# Shaping a minibinder against spermidine N1-acetyltransferase

A histidine, set among hydrophobic and charged side chains on a target helix, marked this site on the spermidine N1-acetyltransferase of Mycoplasmatota. The structures were computed rather than measured, as was every judgment of whether binding rose, fell or held.

Target sequence: MELISNKVILRDFDETDFSFYEALETDPKTLKYESDYIPTKEELIIRFHNILELQKEIERNKFSLLIVDKKSNTLVGKVVAWKTNEEISEWEIGWFIQSSLYNKGYATEAAKLLKDYLFYVKGINRLQSLCHEENKASEKVMIKIGMQKEGTLRAARKLNGEYVNMLIYSIIKEDLD

Starting minibinder: EVGFRESSSSSSVSEARLDASDRLMRRFAKEYKEKGGASEEAKDEFKKEARRVGIDDSFARFFLEELAK

Predicted starting complex, target first:
Amino acid sequence: MELISNKVILRDFDETDFSFYEALETDPKTLKYESDYIPTKEELIIRFHNILELQKEIERNKFSLLIVDKKSNTLVGKVVAWKTNEEISEWEIGWFIQSSLYNKGYATEAAKLLKDYLFYVKGINRLQSLCHEENKASEKVMIKIGMQKEGTLRAARKLNGEYVNMLIYSIIKEDLD
Amino acid sequence: EVGFRESSSSSSVSEARLDASDRLMRRFAKEYKEKGGASEEAKDEFKKEARRVGIDDSFARFFLEELAK
């Protein structure tokens, strides 16, 4: 699938994207708030295979989309969304930008484009996003795409042997009327 | 998703099929590392098993190529 704005193209991955996927997933700045360890190549190949196979489903419960700069065709990052609660049609969204391209509006543009697709095309009811309480860059993106802060989840994740707090933001279908 | 803890509620029929392919790739990669490579016979057997669990031929070759790097 492919979604297009003035700034970015969001598209499905193909096999030729693995080198970029590997570089993005192993970037220490990308991993700072996400993981205690750098994934092995074998782990990444398996995850990449799973992405490619899930893209073949008719009714997708997960989107992993490559962010491409529309003018330059530069690979920028990825935006992801997945269903978390069927009963209330709740999904979660996240984004990862190549560290050399931070603070250029890519995350906001990509997240907004996928959010709009989920609400207006997939017809979801609730979209949430979580970030490490110190991840102010991701929190700014949540605010810019129109999400509201619901709170702080205390000790909701473990990183580097420490329990950390997570911010939770959301937007619901009613907010878009 | 990278760095996010996977939810156990994300399972589906597609994910059950992927479990078999995941197990095959993990097992072969582990053996590849422990033995410092794989014989042509082992690679051929992997490709046959990969076909049975739904791994495309092109991806099976790609997987073997990446392990060799």
């Amino acid at each position: 699938m492919e979604l297009i704005s003035n700034k970015v193209i969001l598209r499905d991955f193909d096999e030729t994207d693995f080198s970029f996927y590997e570089a993005l997933e192993t970037d220490p700045k990308t991993l700072k708030y996400e993981s205690d360890y750098i994934p092995t190549k074998e782990e990444l190949i398996i995850r990449f295979h799973n992405i490619l196979e899930l893209q073949k489903e008719i009714e997708r419960n997960k989107f992993s989309l490559l962010i491409v700069d529309k003018k330059s065709n530069t690979l920028v990052g990825k935006v992801v969304a997945w269903k978390t609660n069927e009963e209330i049609s709740e999904w979660e969204i996240g984004w990862f930008i190549q560290s050399s391209l931070y603070n250029k509006g890519y995350a906001t543009e990509a997240a907004k484009l996928l959010k709009d697709y989920l609400f207006y095309v997939k017809g979801i009811n609730r979209l949430q996003s979580l970030c490490h309480e110190e991840n102010k860059a991701s929190e700014k993106v949540m605010i810019k795409i129109g999400m509201q802060k619901e709170g702080t989840l205390r000790a909701a994740r473990k990183l580097n042997g420490e329990y950390v707090n997570m911010l939770i933001y959301s937007i619901i279908k009613e907010d878009l009327d | 998703e990278v760095g996010f803890r996977e939810s156990s509620s994300s399972s589906s029929v597609s994910e059950a099929r992927l479990d078999a392919s995941d197990r095959l790739m993990r097992r072969f990669a582990k053996e590849y590392k422990e033995k410092g490579g794989a014989s042509e016979e082992a690679k051929d057997e992997f490709k046959k098993e990969a076909r049975r669990v739904g791994i495309d031929d092109s991806f099976a070759r790609f997987f073997l190529e990446e392990l060799a790097k």

Binder helices 1 and 3 lay against the target around that histidine, H49, while the N-terminal loop reached toward target W82. Each candidate was made from the reference, the best design so far, and compared with it. Mutated positions always belong to the binder.

## Candidate 1

The N-terminal loop received V to L at position 2, S to R at position 8 and S to G at position 9. V2 had grazed target E25, E34, R47 and K78; neither serine had a steady partner.

The predicted effect was neutral, and the reference stayed. The binder shifted, but L2 and R8 only brushed the target.

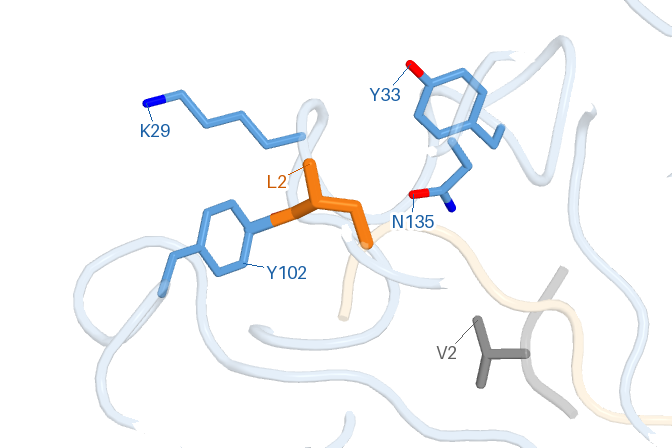
V to L at position 2 near target Y102 and N135, with old side chains gray, new ones orange and target residues blue. In every panel, a dashed line is a polar contact in that particular model; the text follows the consensus of the predictions, so the two can differ.

## Candidate 2

This candidate combined G to D at position 3, S to R at position 8 and S to A at position 14. The G3 backbone had hydrogen-bonded to target R157, and S14, in helix 1, to target E57; S8 had been free.

It was superior by the score and became the reference. In a shifted pose, A14 packed against target E57, which gained a salt bridge to binder R17. Removing the serine hydroxyl may have freed that carboxylate, though no mutation was tested alone.

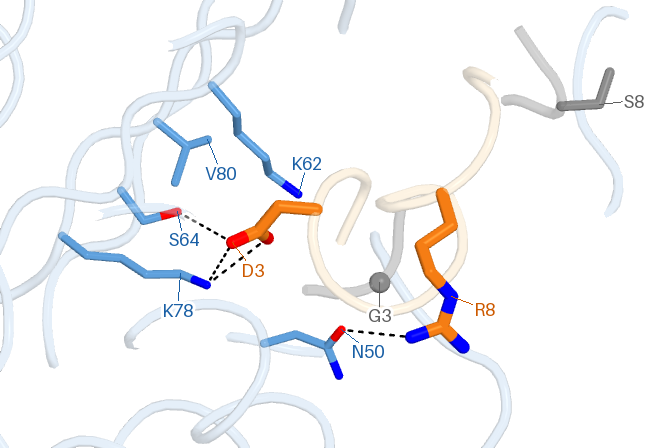
G to D at position 3 and S to R at position 8, with target N50, K62 and K78.

## Candidate 3

The loop took V to T at position 2 and F to Y at position 4. V2 had skimmed target E34, and F4 no longer had a stable contact.

The score was essentially unchanged, so neither was kept. Both new residues lacked steady partners, leaving their hydroxyls little to contribute.

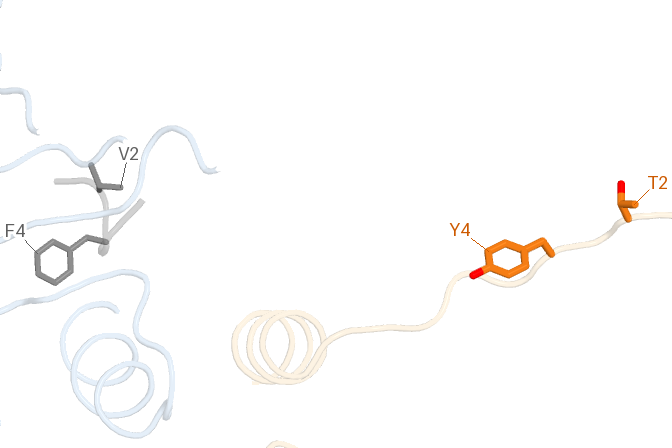
V to T at position 2 and F to Y at position 4, with no target residue close enough to draw.

## Candidate 4

The mutations were E to T at position 1 and, in helix 1, L to H at position 18 and R to M at position 26. E1 had made only glancing contacts, L18 had packed against target N50, E53 and L54, and R26 against target I46.

The predicted effect was negative. The pose moved, T1 met target A137, and M26 retained I46. H18 kept only target E53, and binder R17 lost its bridge to target E57. Polar histidine probably suited this patch less well than leucine.

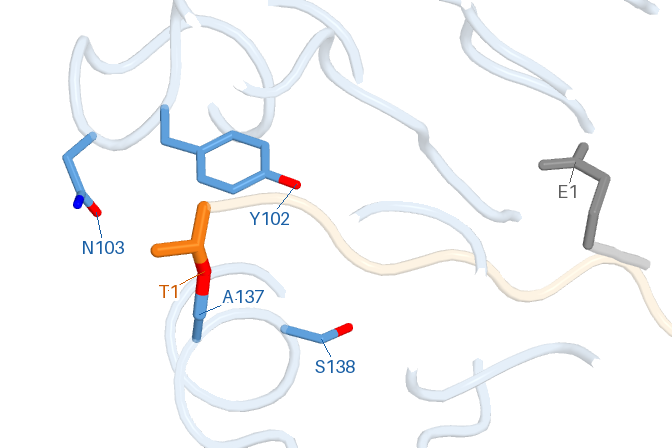
E to T at position 1, with target Y102, A137 and S138.

## Candidate 5

Two phenylalanines were replaced: F to E at position 4 and F to I at position 63. F4 had been unengaged, while F63, in helix 3, had rested on target I45.

The candidate was far inferior by the score, and its placement was too uncertain to assign contacts. Losing the ring against I45 was a plausible cause.

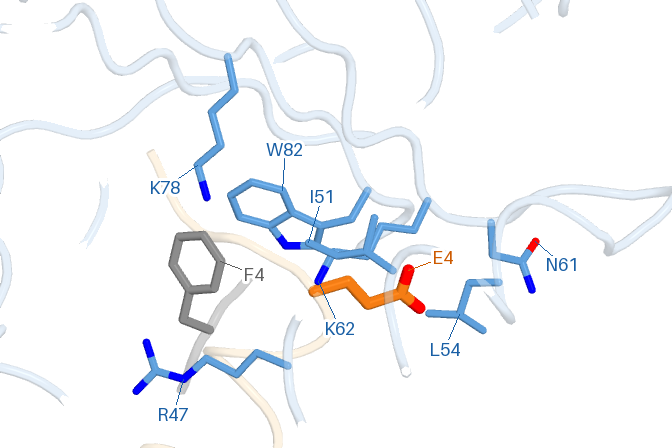
F to E at position 4, overlaid on the earlier pose near target R47, K62 and W82.

## Candidate 6

Next came S to G at position 9, S to V at position 10 and D to N at position 22. The loop serines had lacked partners; D22, in helix 1, had packed against target I46 and hydrogen-bonded to target N50.

The predicted effect was positive, making this the reference. V10 covered target L54, and N22 kept I46 but lost the hydrogen bond. As the pose shifted, binder D3 paired with target R47 and binder R5 met target F96. Added hydrophobic burial and a resettled loop may both have helped.

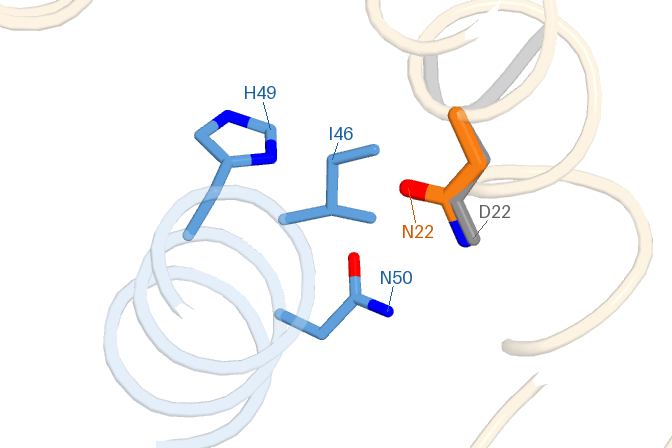
D to N at position 22, with target I46, H49 and N50.

## Candidate 7

The loop received R to Y at position 5 and R to L at position 8. R5 had lain against target F96; R8 had packed on target W82 and formed a salt bridge with target E92.

This pair was inferior by the score. Y5 reached target W82, but L8 held nothing steadily. Arginine can both cover a ring and pair with a carboxylate, a combination probably missed here.

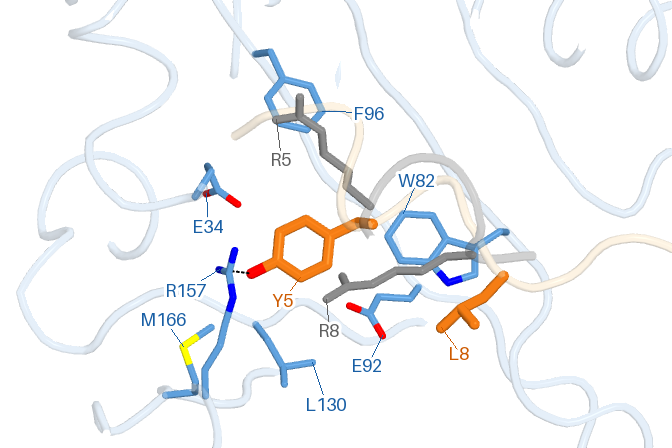
R to Y at position 5 and R to L at position 8, with target W82, E92 and F96.

## Candidate 8

This candidate carried F to D at position 4, R to K at position 17 and S to E at position 21. F4 had brushed target R157, and S21 target H49, while R17 had bridged target E53 and E57.

The predicted effect was negative. In the shifted pose, D4 and K17 had no lasting contacts, and E21 hydrogen-bonded to target H49 but sat near target E53. Lost salt bridges and added repulsion likely outweighed that bond.

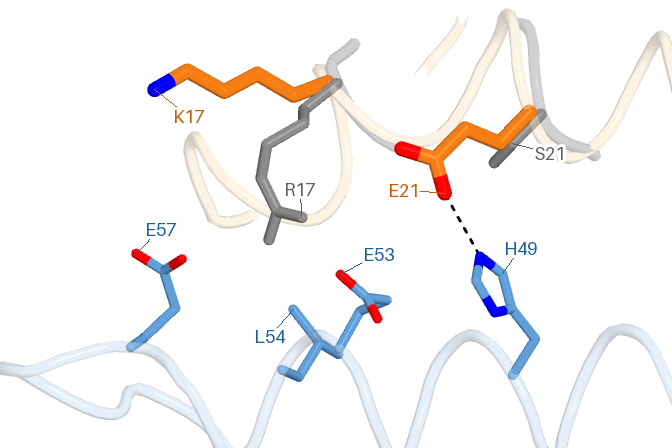
R to K at position 17 and S to E at position 21, with target H49, E53 and E57.

## Candidate 9

Helix 3 took F to Y at position 62 and E to L at position 66. Both original residues had packed against target F18; E66 had also touched target I45 and paired with target K41.

By the score, the result was far inferior. Packing persisted and Y62 hydrogen-bonded to the backbone of target E15, but L66 offered target K41 only a backbone hydrogen bond. The missing charge pair may explain the drop.

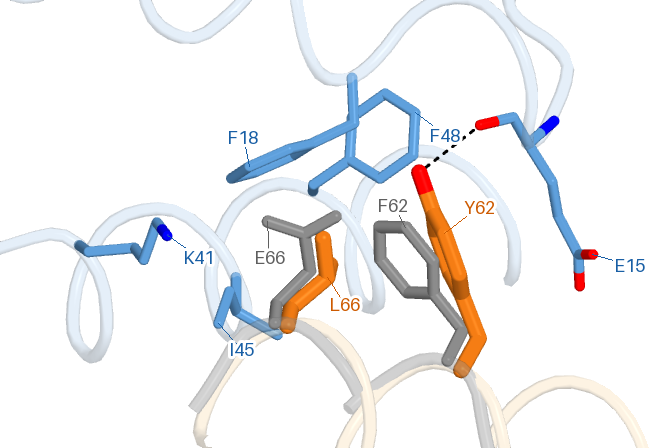
F to Y at position 62 and E to L at position 66, with target E15, F18 and K41.

## Candidate 10

The mutations were D to T at position 3, N to E at position 22 and E to Y at position 66. The original residues had engaged target R47, I46 and K41, respectively.

The predicted effect was strongly negative. E22 on the binder kept target I46, and Y66 packed broadly and hydrogen-bonded to target E22. However, the pose moved and both the R47 and K41 salt bridges vanished, suggesting that extra packing could not replace them.

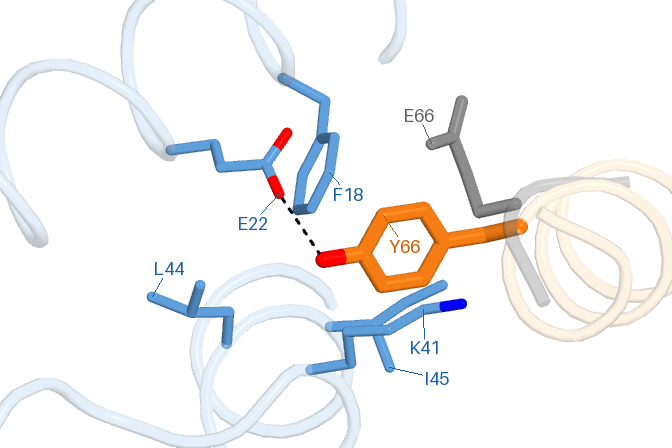
E to Y at position 66, with target F18, E22, K41 and I45.

## Candidate 11

Here R to H at position 5 accompanied R to I at position 26. The arginines had packed against target F96 and I46, respectively.

The candidate proved far inferior by the score. H5 merely grazed target W82, while I26 retained target I46. Shorter reach and lost positive charge may have mattered, but the contacts did not explain so large a drop.

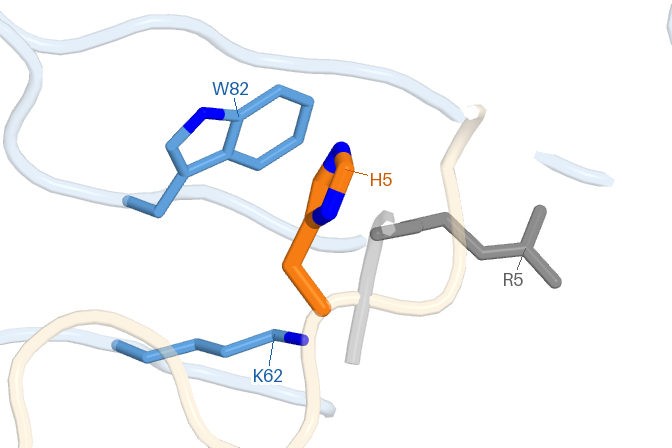
R to H at position 5, with target K62 and W82.

## Candidate 12

This candidate joined V to L at position 2, D to S at position 3 and F to Q at position 63. V2 had been free, D3 paired with target R47, and F63 packed against target I45.

The predicted effect was strongly negative, and no reliable pose emerged. Both replacements of F63 had now ended this way, implicating its ring, although losing D3 could also have contributed.

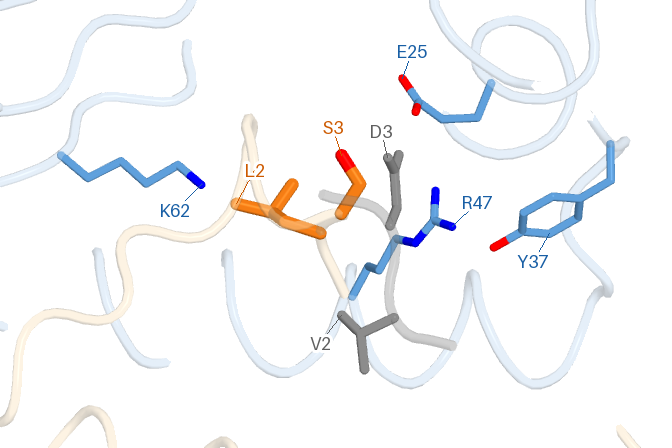
V to L at position 2 and D to S at position 3, overlaid on the earlier pose near target E25 and R47.

## Candidate 13

The mutations were V to L at position 2 and, in helix 1, E to R at position 15. Neither original residue had held the target steadily.

The candidate was superior by the score and became the reference. L2 only brushed target N50, and R15 had no stable partner, so the benefit seemed indirect. Binder N22 gained a hydrogen bond to target N50, binder R5 one to the backbone of target E34, and binder I55 packed against target H49. Binder D3 and E6 also no longer crowded the like-charged target E25.

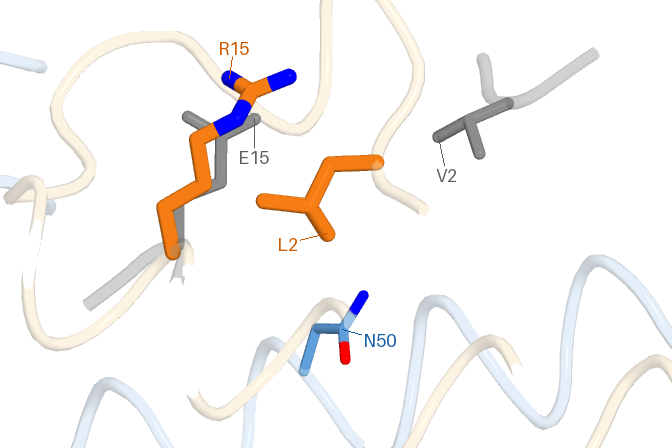
V to L at position 2 and E to R at position 15, with target N50.

## Candidate 14

The loop took L to A at position 2, E to Q at position 6 and V to E at position 10. L2 had grazed target N50, E6 had contacted target R47 and K62, and V10 had covered target L54.

The predicted effect was negative. A2 lost contact, Q6 packed against target K62 and W82, and binder R8 lost its hold on both. E10 placed a charge beside target L54, probably a poorer match than valine.

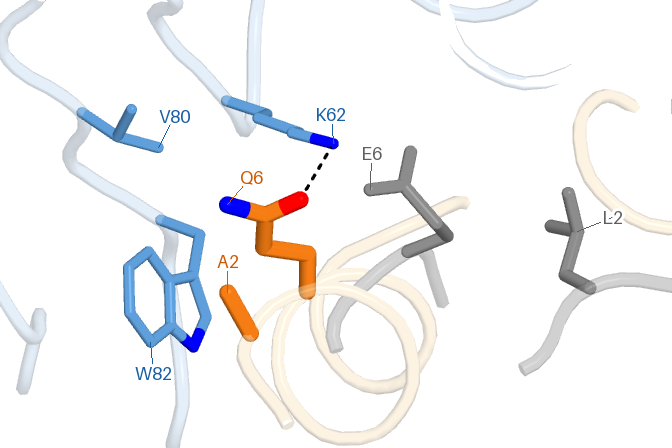
L to A at position 2 and E to Q at position 6, with target K62, V80 and W82.

## Candidate 15

This candidate combined L to I at position 18, N to P at position 22 and F to K at position 59. L18 and N22 had lined the target helix around N50, while F59, in helix 3, had nestled among target I45, F48, H49 and L52.

It was far inferior by the score, with no dependable pose. Proline could have disrupted helix 1, and lysine would have brought charge into a largely hydrophobic pocket.

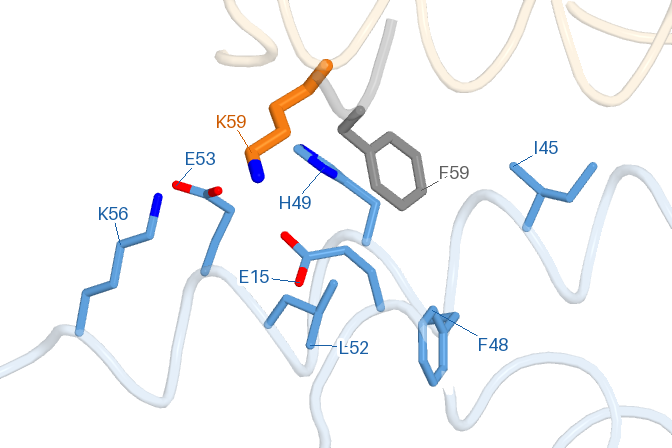
F to K at position 59, with target I45, F48, H49 and L52.

## Candidate 16

The mutations were G to E at position 54, in the loop before helix 3, and S to D at position 58, within that helix. G54 had skimmed target H49 and E53; S58 had hydrogen-bonded to target E15.

The predicted effect was neutral, and the reference stood. E54 barely reached the target and D58 lost the hydrogen bond, which therefore seemed dispensable.

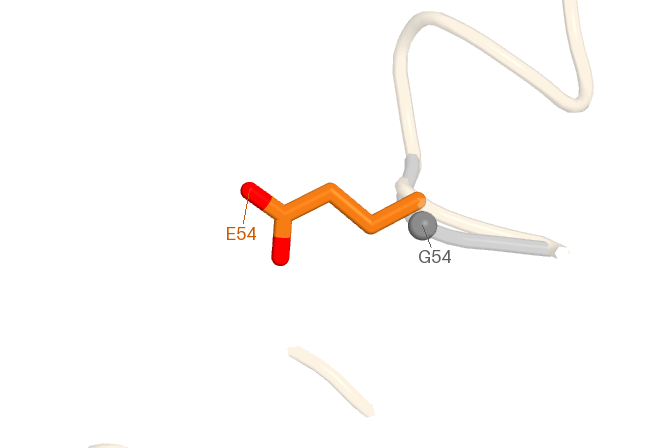
G to E at position 54, with no target residue close enough to draw.

## Candidate 17

Here D to E at position 44, in helix 2, joined D to P at position 56 and S to D at position 58. D44 had no target partner, D56 had paired with target K56 near target E53, and S58 had bonded to target E15.

The score held about level, leaving the reference in place. P56 gave up both an attraction and a repulsion, which perhaps cancelled. D58 approached the like-charged target E15, while binder S21 gained a hydrogen bond to target H49.

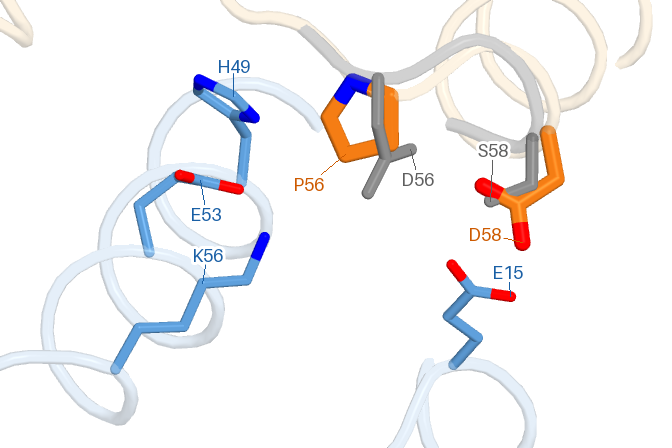
D to P at position 56 and S to D at position 58, with target E15, E53 and K56.

## Candidate 18

The mutations were Y to V at position 32, G to E at position 54 and D to P at position 56. Y32, in helix 1, had no target partner, G54 had only light contacts, and D56 had bridged to target K56.

The predicted effect was again neutral, so none was retained. V32 stayed unengaged, E54 and P56 only grazed the target, and binder S21 again bonded to target H49. This connecting loop appeared tolerant.

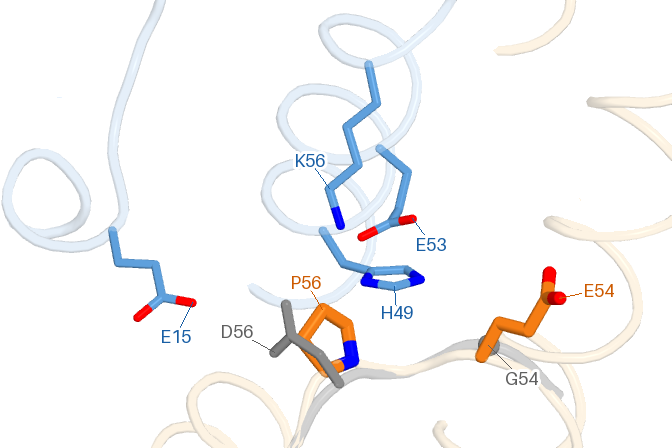
G to E at position 54 and D to P at position 56, with target H49, E53 and K56.

## What the predictions favored

Candidate 13, carrying forward the mutations of candidates 2 and 6, was the best design. It was far superior to the start by the score, with a confidently modelled interface.

Final sequence: ELDFRESRGVSSVARARLDASNRLMRRFAKEYKEKGGASEEAKDEFKKEARRVGIDDSFARFFLEELAK

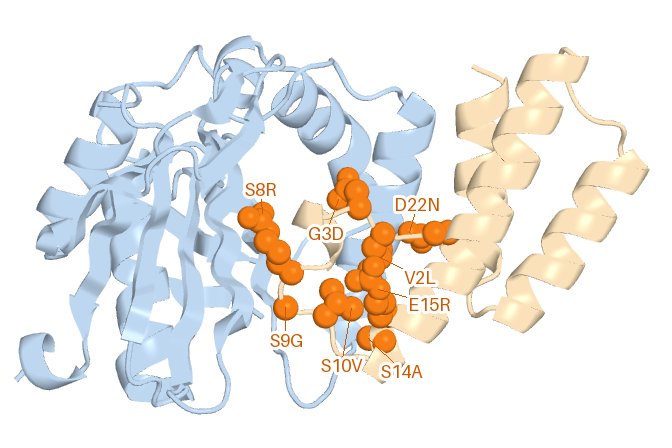
The final complex, with the target pale blue, the binder pale orange and side chains differing from the start as orange spheres.

Because mutations came in groups, individual roles remained inferences. The predictions favored a hydrophobic center: binder F59 in the pocket beside target H49, F63 against target I45, and L18 and V10 over target L54. Around it they favored complementary charges, with binder R17 facing target E53 and E57, E66 facing target K41, and D3 facing target R47. Long arginines suited binder positions 5 and 8, near target E34 and W82, and position 26, over target I46.

Binder positions 54, 56 and 58 tolerated the substitutions tried. The changes to avoid, by these predictions, were shortening those arginines, trading the salt bridges at K41 or R47 for uncharged contacts, and putting polar or charged side chains in place of the hydrophobic center.